# A minibinder against a phage baseplate assembly protein

A loop phenylalanine, lying beside several strands rich in nonpolar side chains, marked the site studied on a phage baseplate assembly protein from a Hyphomicrobiales bacterium. All structures and binding effects described here were inferred by computation, not observed in experiments.

Target sequence: MTSVRIITVKAFDGAKLTVEGFEGEEFEDVEWAKQGGINIEPKVGSKGLAVQIGGSAERLTVIAIYDHADDGPVSLYDARGNKVELGVDGIVMEGQGQKVELLSGGIKISSPSKIEINAPQVFINDILQSGD

Starting 75-residue minibinder: GKSKEELERELEAFFTRVLEAYLADPAAFANRPPDPNFDFDNATDAEVEAYLRRHGGLQRMPEVFRRLMARIDRQ

Computed backbone of the complex, before any changes:
């Protein structure tokens, strides 16, 4: 039987969802079809949209969750190791051995080679650095 | 007025009808890019269905779900 259901997220174990439909029916071990390259965690209590497409065995798949977890990581990544992560401790951008971090203790820019800053003027603590 | 649960049940039935229509005749659904100017706040069910038929059907349902749930939540 084919249907679309609105569900409420009850739990997430890192891979599968537990969800509840109207009338309190509960579904365990439910797949979440997350978009590739985006890592988020669902918010418990959030509404979501699930589909069930026919056949002899009914399987419910969640295709949208309205809210993400307040304290979970949010990141965009690819297969080459590039990543931008919003985490509880700050924001980290990584790629090609390079890193930029926005942390509570400061901003850190790290490179195994060089850091190049190209502008008509560069100021550090309001002091012009390029000698104009 | 309808309760939020009644509106959600209606939305569930609406999406089920659209999914059934898509599976019965996928060629009736176009795959245009999303329309950022579509007025989800005031759209009727017929207008939302037309939007889904123009913009990819099942592929567009997550976006439409989020916009219509936000509308329901504001009631």
């Amino acid at each position: 039987m084919t249907s679309v259901r609105i569900i409420t997220v009850k739990a997430f174990d890192g891979a599968k969802l537990t969800v509840e439909g109207f009338e309190g029916e509960e579904f365990e071990d439910v797949e979440w079809a997350k978009q590739g390259g985006i890592n988020i965690e669902p918010k418990v209590g959030s509404k979501g949209l699930a589909v069930q497409i026919g056949g002899s065995a009914e399987r419910l798949t969640v295709i949208a969750i309205y809210d993400h977890a307040d304290d979970g990581p949010v990141s965009l990544y690819d297969a080459r190791g590039n990543k931008v992560e919003l985490g509880v401790d700050g924001i980290v951008m990584e790629g090609q051995g390079q890193k930029v971090e926005l942390l509570s203790g400061g901003i850190k820019i790290s490179s195994p080679s060089k850091i190049e800053i190209n502008a008509p003027q560069v100021f550090i603590n309001d002091i012009l650095q390029s000698g104009d | 007025g309808k309760s939020k649960e009644e509106l959600e049940r209606e939305l569930e039935a609406f999406f089920t009808r659209v999914l059934e229509a898509y599976l019965a005749d996928p060629a009736a659904f176009a795959n245009r890019p999303p329309d950022p100017n579509f007025d989800f706040d005031n759209a009727t069910d017929a207008e939302v269905e037309a939007y889904l038929r123009r913009h990819g059907g099942l592929q567009r349902m997550p976006e439409v779900f989020r916009r219509l749930m936000a509308r329901i939540d504001r009631q």

In the starting model, binder helix 1 ran along the target strand from Thr2 to Ile6 and reached that phenylalanine, Phe22. Helix 3 covered target Lys47 to Leu49, Ile63, Ala64 and Tyr66. Each trial applied one or more swaps to the current lead, the best design up to that point.

## A binder loop outside the interface

In the first trial, N31D was predicted to be advantageous and was carried forward. Neither asparagine nor aspartate at this loop position kept up any contact with the target. The added negative charge may have affected the loop or the binder's overall electrostatics, but the contacts did not explain the gain.

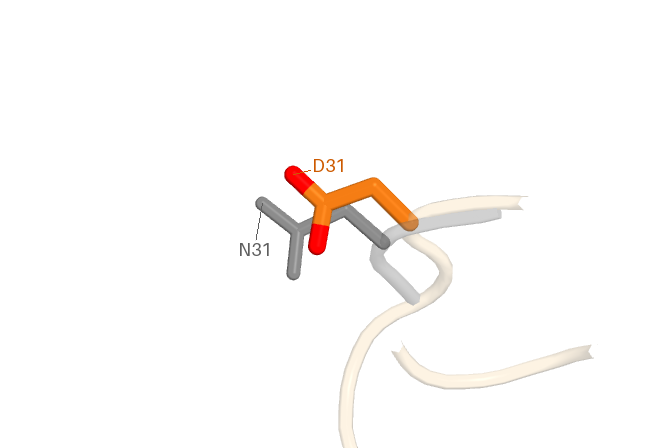
The N31D swap, with no target residue near enough to draw; close-ups show the old side chain in gray, the new one in orange and target residues in blue. Here and below, any dashes link polar atoms that lie close in one sampled model; only those that persist from model to model count as bonds in the text.

## Helix 1 along the target's N-terminal strand

E12W was predicted to be severely damaging. Binder Glu12 had rested against target Arg5, Ile6 and Phe22 while hydrogen bonding to the Ile6 backbone. The tryptophan variant could not be placed reliably, perhaps because a bulky ring could not reproduce that polar contact.

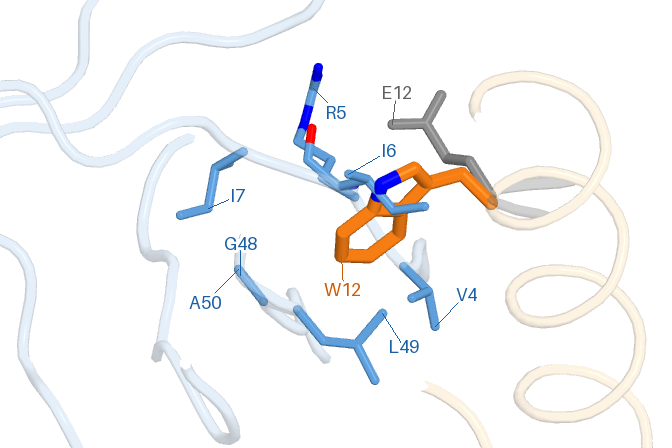
E12W laid onto the earlier design's pose, near target Val4, Arg5, Ile6 and Leu49.

With E12L, the modelled interaction also became far weaker, and the binding geometry was uncertain. Leucine is much smaller than tryptophan but has no hydrogen-bonding group in its side chain, suggesting that the bond to target Ile6 mattered beyond any question of bulk.

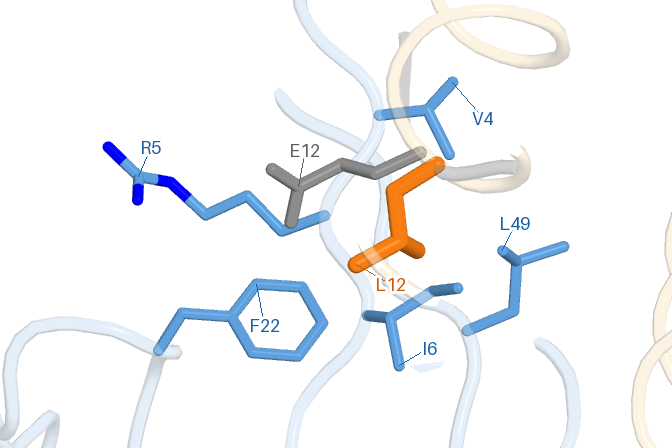
E12L superimposed on the earlier design's pose, with target Arg5, Ile6 and Phe22.

E12Q was predicted to be tolerated, leaving the current lead in place. Binder Gln12 retained the contacts with target Arg5, Ile6 and Phe22, including the backbone hydrogen bond. Glutamine has the reach and polarity of glutamate without its charge, so the charge appeared dispensable.

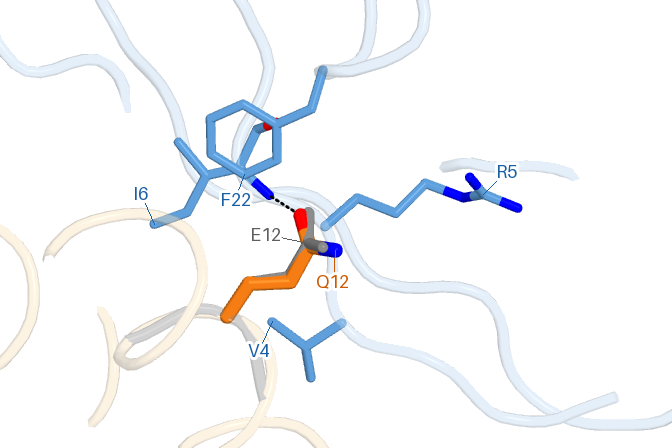
E12Q beside target Val4, Arg5, Ile6 and Phe22.

L19E was predicted to diminish binding sharply. Binder Leu19 had lain against target Thr2, Val4 and Val51, whereas the glutamate variant found no dependable position. Placing a carboxylate on this largely nonpolar patch would probably strip it of water without offering a charged partner.

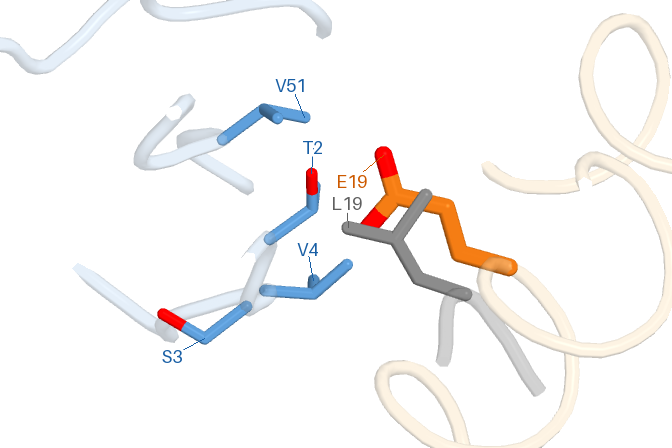
L19E with target Thr2, Ser3, Val4 and Val51.

## Helix 3 beside target Tyr66

R66A left the modelled interaction about as strong as before and was not retained. Binder Arg66 had only grazed target Ala64 and Tyr66, and alanine still brushed the latter. Elsewhere, binder Glu12 gained a salt bridge to target Arg5, and the backbone of binder Ala70 gained a hydrogen bond to target Tyr66, without net benefit.

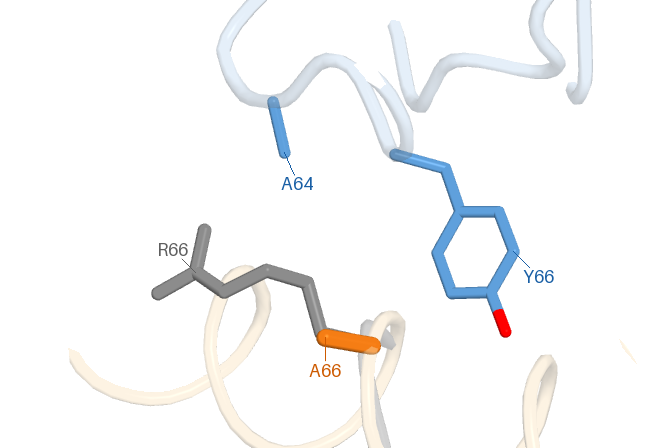
R66A next to target Ala64 and Tyr66.

## The middle and C-terminal end of helix 1

Y22F was predicted to diminish binding. Neither binder Tyr22 nor its replacement touched the target consistently, although binder Ala70 lost its packing against target Tyr66. Removing the hydroxyl made the position less polar and may have acted indirectly, but the contacts gave no clear cause.

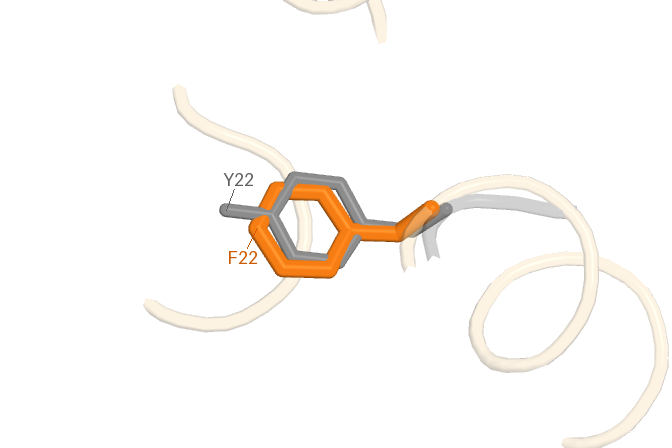
The binder's Y22F swap, with no target residue close enough to be shown.

The modelled interaction grew much weaker with E12I. The contacts of binder Glu12 with target Arg5, Ile6 and Phe22 gave way to an unreliable placement. Like leucine, isoleucine cannot hydrogen bond through its side chain, and its β-branching is also less suited to a helix.

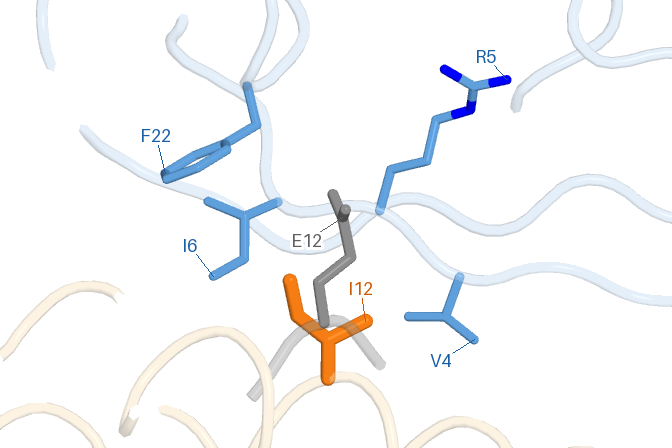
E12I alongside target Val4, Arg5, Ile6 and Phe22.

E20Q+Y22E+D25N was predicted to boost binding, and all three swaps joined N31D in the current lead. Binder Glu20 had only skimmed target Thr2, whereas Gln20 hydrogen bonded to its backbone, possibly because an amide can donate as well as accept. Binder positions 22 and 25 had no lasting target contact before or after. The backbone of binder Ala70 gained a hydrogen bond to target Tyr66, while binder Leu19 lost contact with target Val51. The new Gln20 bond was a plausible contributor, but none of these swaps was tested alone.

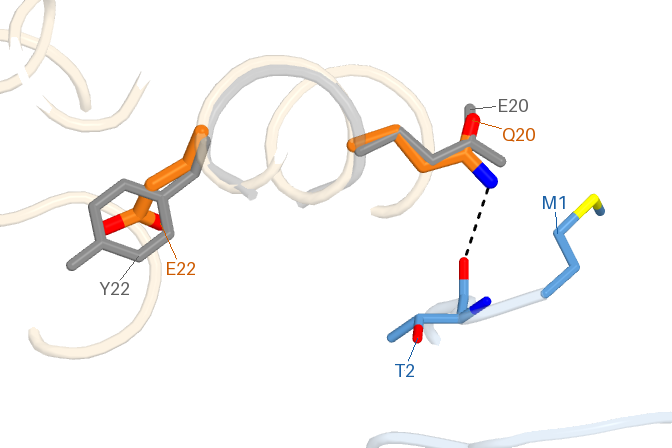
E20Q and Y22E, shown with target Met1 and Thr2.

## The strand face and the target's Phe22 loop

R9L+E12W+P62W was predicted to be highly damaging, and no trustworthy complex emerged. Binder Arg9 had contacted target Phe22 and formed a salt bridge with target Glu23, while binder Pro62 had sat against target Ile63 and Ala64. Because E12W alone had caused a large predicted loss, the effects of the other two swaps remained unresolved.

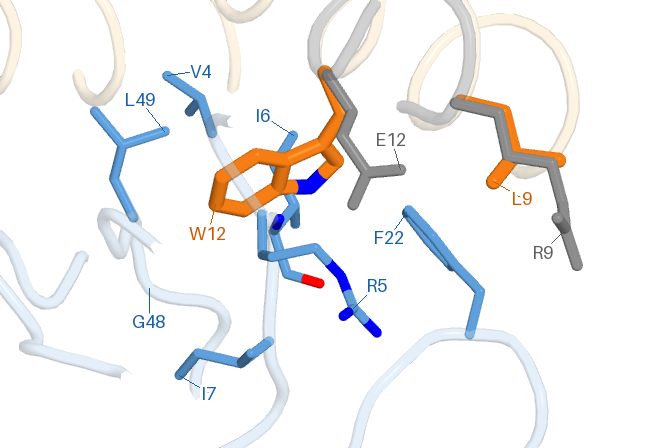
E12W and R9L laid onto the earlier design's pose, near target Arg5, Ile6, Phe22 and Leu49.

For L11Y+E12D+T16V, the modelled interaction was far weaker and the binder's placement doubtful. Binder Leu11 had touched target Ile6, and binder Thr16 had met target Ser3 and hydrogen bonded to the Val4 backbone. Valine lacks the threonine hydroxyl, aspartate may be too short to reach the target's Ile6 backbone, and tyrosine needs more room than leucine. Any of these could have contributed.

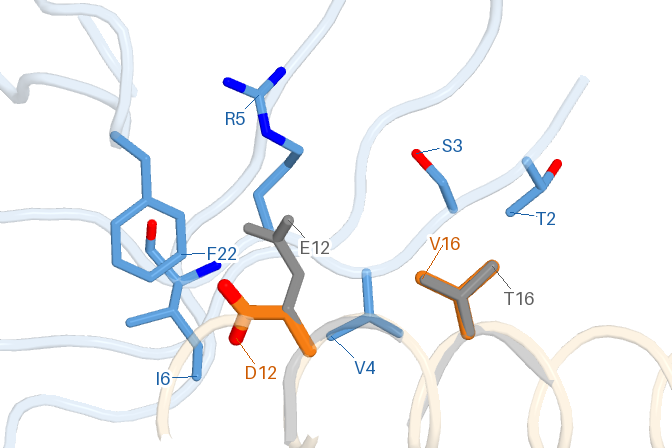
E12D and T16V overlaid on the earlier design's pose, with target Thr2 to Ile6 and Phe22.

R9W+F15V+L23M was predicted to diminish binding greatly. In the current lead, binder Phe15 covered target Val4 and Leu49, and binder Leu23 leaned on target Thr2. The variant could not be positioned with confidence. Reduced nonpolar bulk at position 15 and removal of the charge paired with target Glu23 were both possible causes.

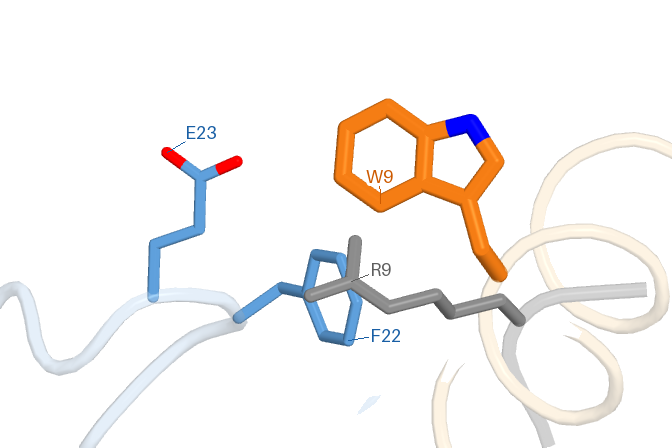
R9W beside target Phe22 and Glu23.

Repeated on the current lead, E12Q was again predicted to be tolerated and was not adopted. Here binder Glu12 had a salt bridge to target Arg5, which glutamine gave up while preserving the packing and the bond to the target's Ile6 backbone. This supported the inference that the hydrogen bond mattered more than the charge pair.

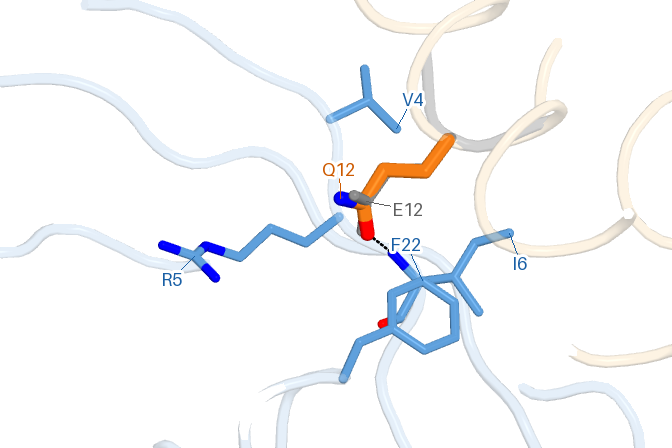
E12Q with target Val4, Arg5, Ile6 and Phe22.

E5S made essentially no difference to predicted binding, and the current lead stood. Binder Glu5 had lain against target Phe22, a contact the shorter serine did not sustain. Binder Glu8, Arg9 and Glu12 also met that residue, which may have made Glu5 redundant.

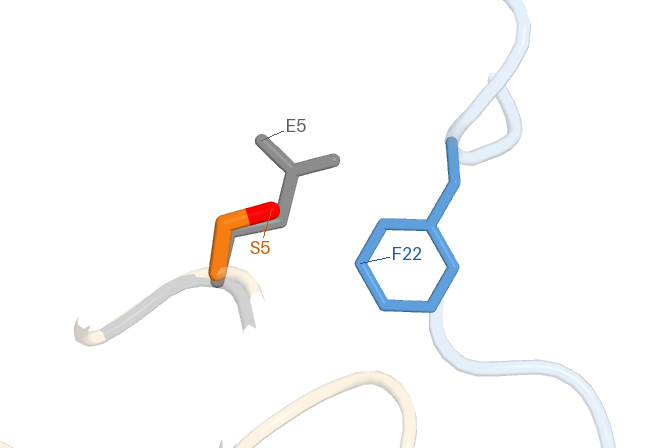
E5S near target Phe22.

## The joint footprint of helices 1 and 3

R66I was predicted to be tolerated but was not kept. Binder Arg66 had made only glancing contact with target Ala64, Ile65 and Tyr66, whereas isoleucine settled against the tyrosine. Together with the alanine result, this suggested that the position contributed little regardless of how closely it packed.

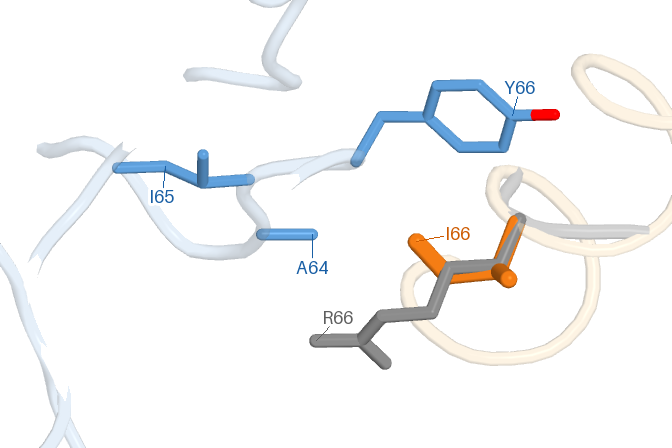
R66I with target Ala64, Ile65 and Tyr66.

F15V+Q20M+L23Q weakened the modelled interaction severely. Binder Val15 still reached target Val4 and Leu49, but with a smaller side chain. Binder Met20 touched target Met1 in place of the bond to the Thr2 backbone, and binder Gln23 exchanged packing against target Thr2 for a hydrogen bond. Binder Thr16, Leu19 and Pro62 also lost their packing against target Ser3, Thr2 and Ile63, respectively. This suggested a general loosening that could not be assigned to one swap.

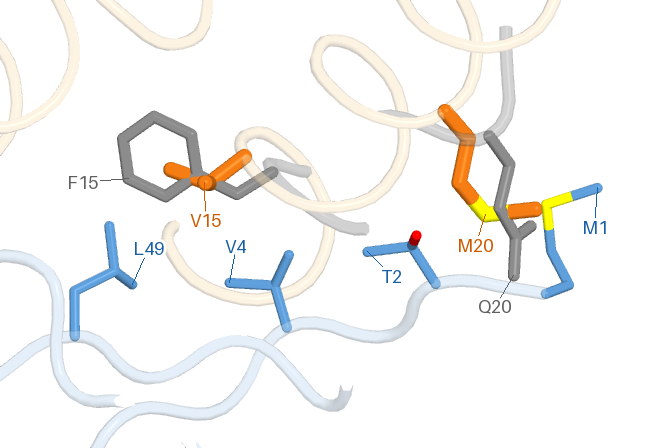
F15V and Q20M with target Met1, Thr2, Val4 and Leu49.

E5M+P62H+M69Q was predicted to be strongly damaging. Binder Met5 scarcely reached target Phe22, and binder His62 kept target Ala64 but lost Ile63. Where binder Met69 had spanned target Lys47 and Tyr66, the more polar glutamine merely brushed the lysine. Packing of binder Glu8 against target Lys47 and of binder Phe65 against target Ala64 disappeared, as did the hydrogen bond from binder Ala70. Binder Lys4 also came near the like-charged target Lys47. Helix 3 was probably seated less well, though no single cause was isolated.

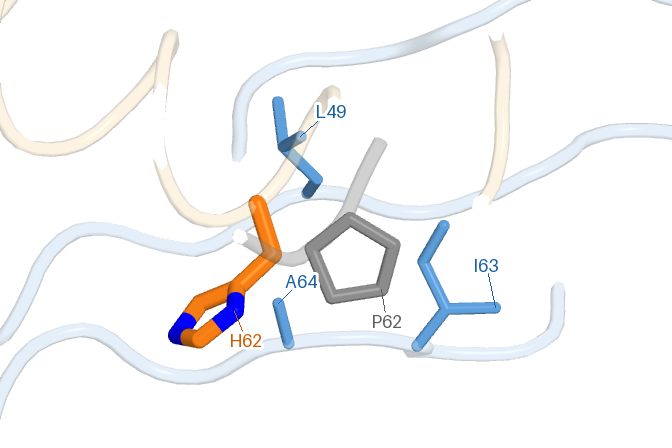
P62H beside target Leu49, Ile63 and Ala64.

With L58Y, predicted binding stayed about level, so the current lead was unchanged. Binder Leu58 had been at the margin of contact with target Val51 and Ile63, and the larger tyrosine rested against both. The contacts did not explain why this extra packing brought no gain.

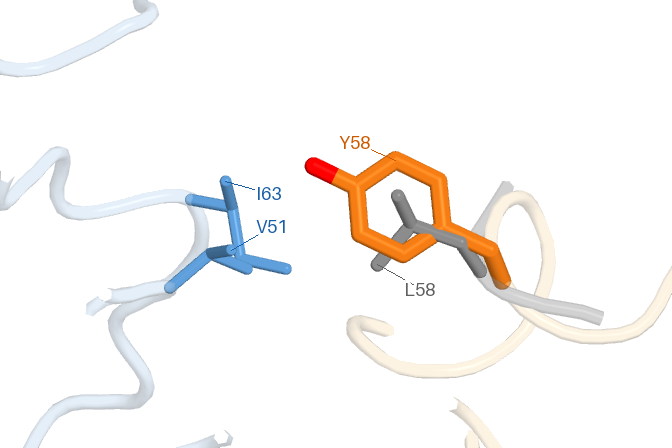
L58Y next to target Val51 and Ile63.

F15W+F65I+D73V was predicted to diminish binding drastically, leaving no reliable arrangement. Binder Phe65 had nestled among target Ile6, Lys47, Gly48, Leu49 and Ala64, binder Phe15 had covered target Val4 and Leu49, and binder Asp73 had hydrogen bonded to target Tyr66. Enlarging one ring, removing the other and losing a polar partner may each have spoiled the fit.

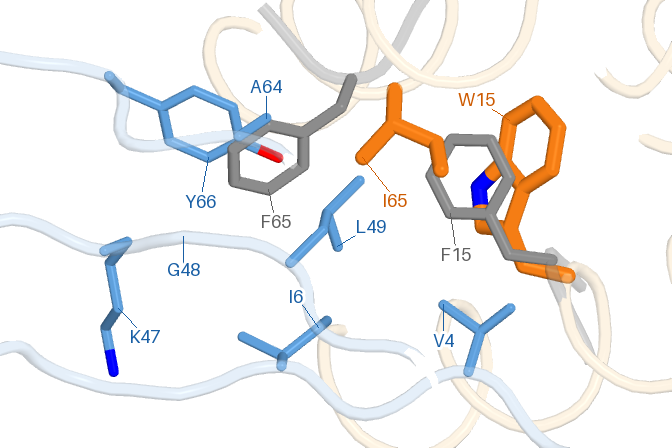
F65I and F15W with target Val4, Ile6, Lys47, Leu49 and Ala64.

## The interface as a whole

The best design carried E20Q+Y22E+D25N+N31D. It was predicted to bind far better than the starting design, and its interface was modelled with confidence.

Final sequence: GKSKEELERELEAFFTRVLQAELANPAAFADRPPDPNFDFDNATDAEVEAYLRRHGGLQRMPEVFRRLMARIDRQ

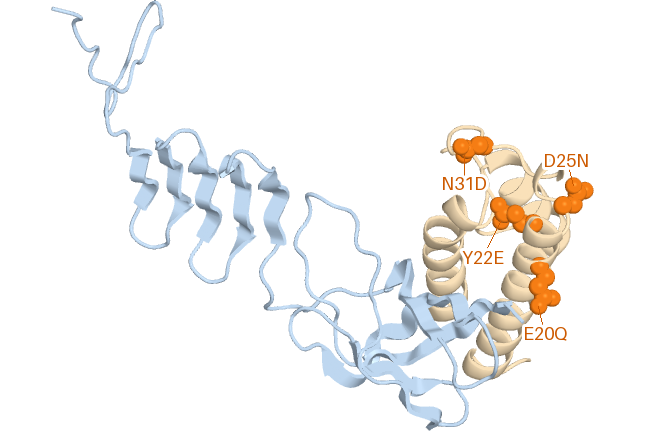
The final complex, with the target in pale blue, the binder in pale orange and side chains that differ from the start as orange spheres.

The predictions favored a helix that hydrogen bonded to the backbone of the target's N-terminal strand, with binder Glu12, Thr16 and Gln20 meeting target Ile6, Val4 and Thr2. Single swaps gave the firmest guidance: binder position 12 needed a long polar side chain, glutamate or glutamine, and position 19 favored nonpolar leucine over glutamate.

Contacts and combined swaps supported, less directly, keeping binder Phe15 and Phe65 around target Leu49, compact Pro62 against target Ile63 and Ala64, Met69 across target Lys47 and Tyr66, and Arg9 opposite target Glu23. Binder positions 5, 58 and 66 accepted the replacements tried, without benefit from closer packing. The predictions argued against hydrophobic residues at binder position 12, a negative charge at 19, phenylalanine at 22 and, more tentatively, resizing the aromatic side chains at 15 and 65.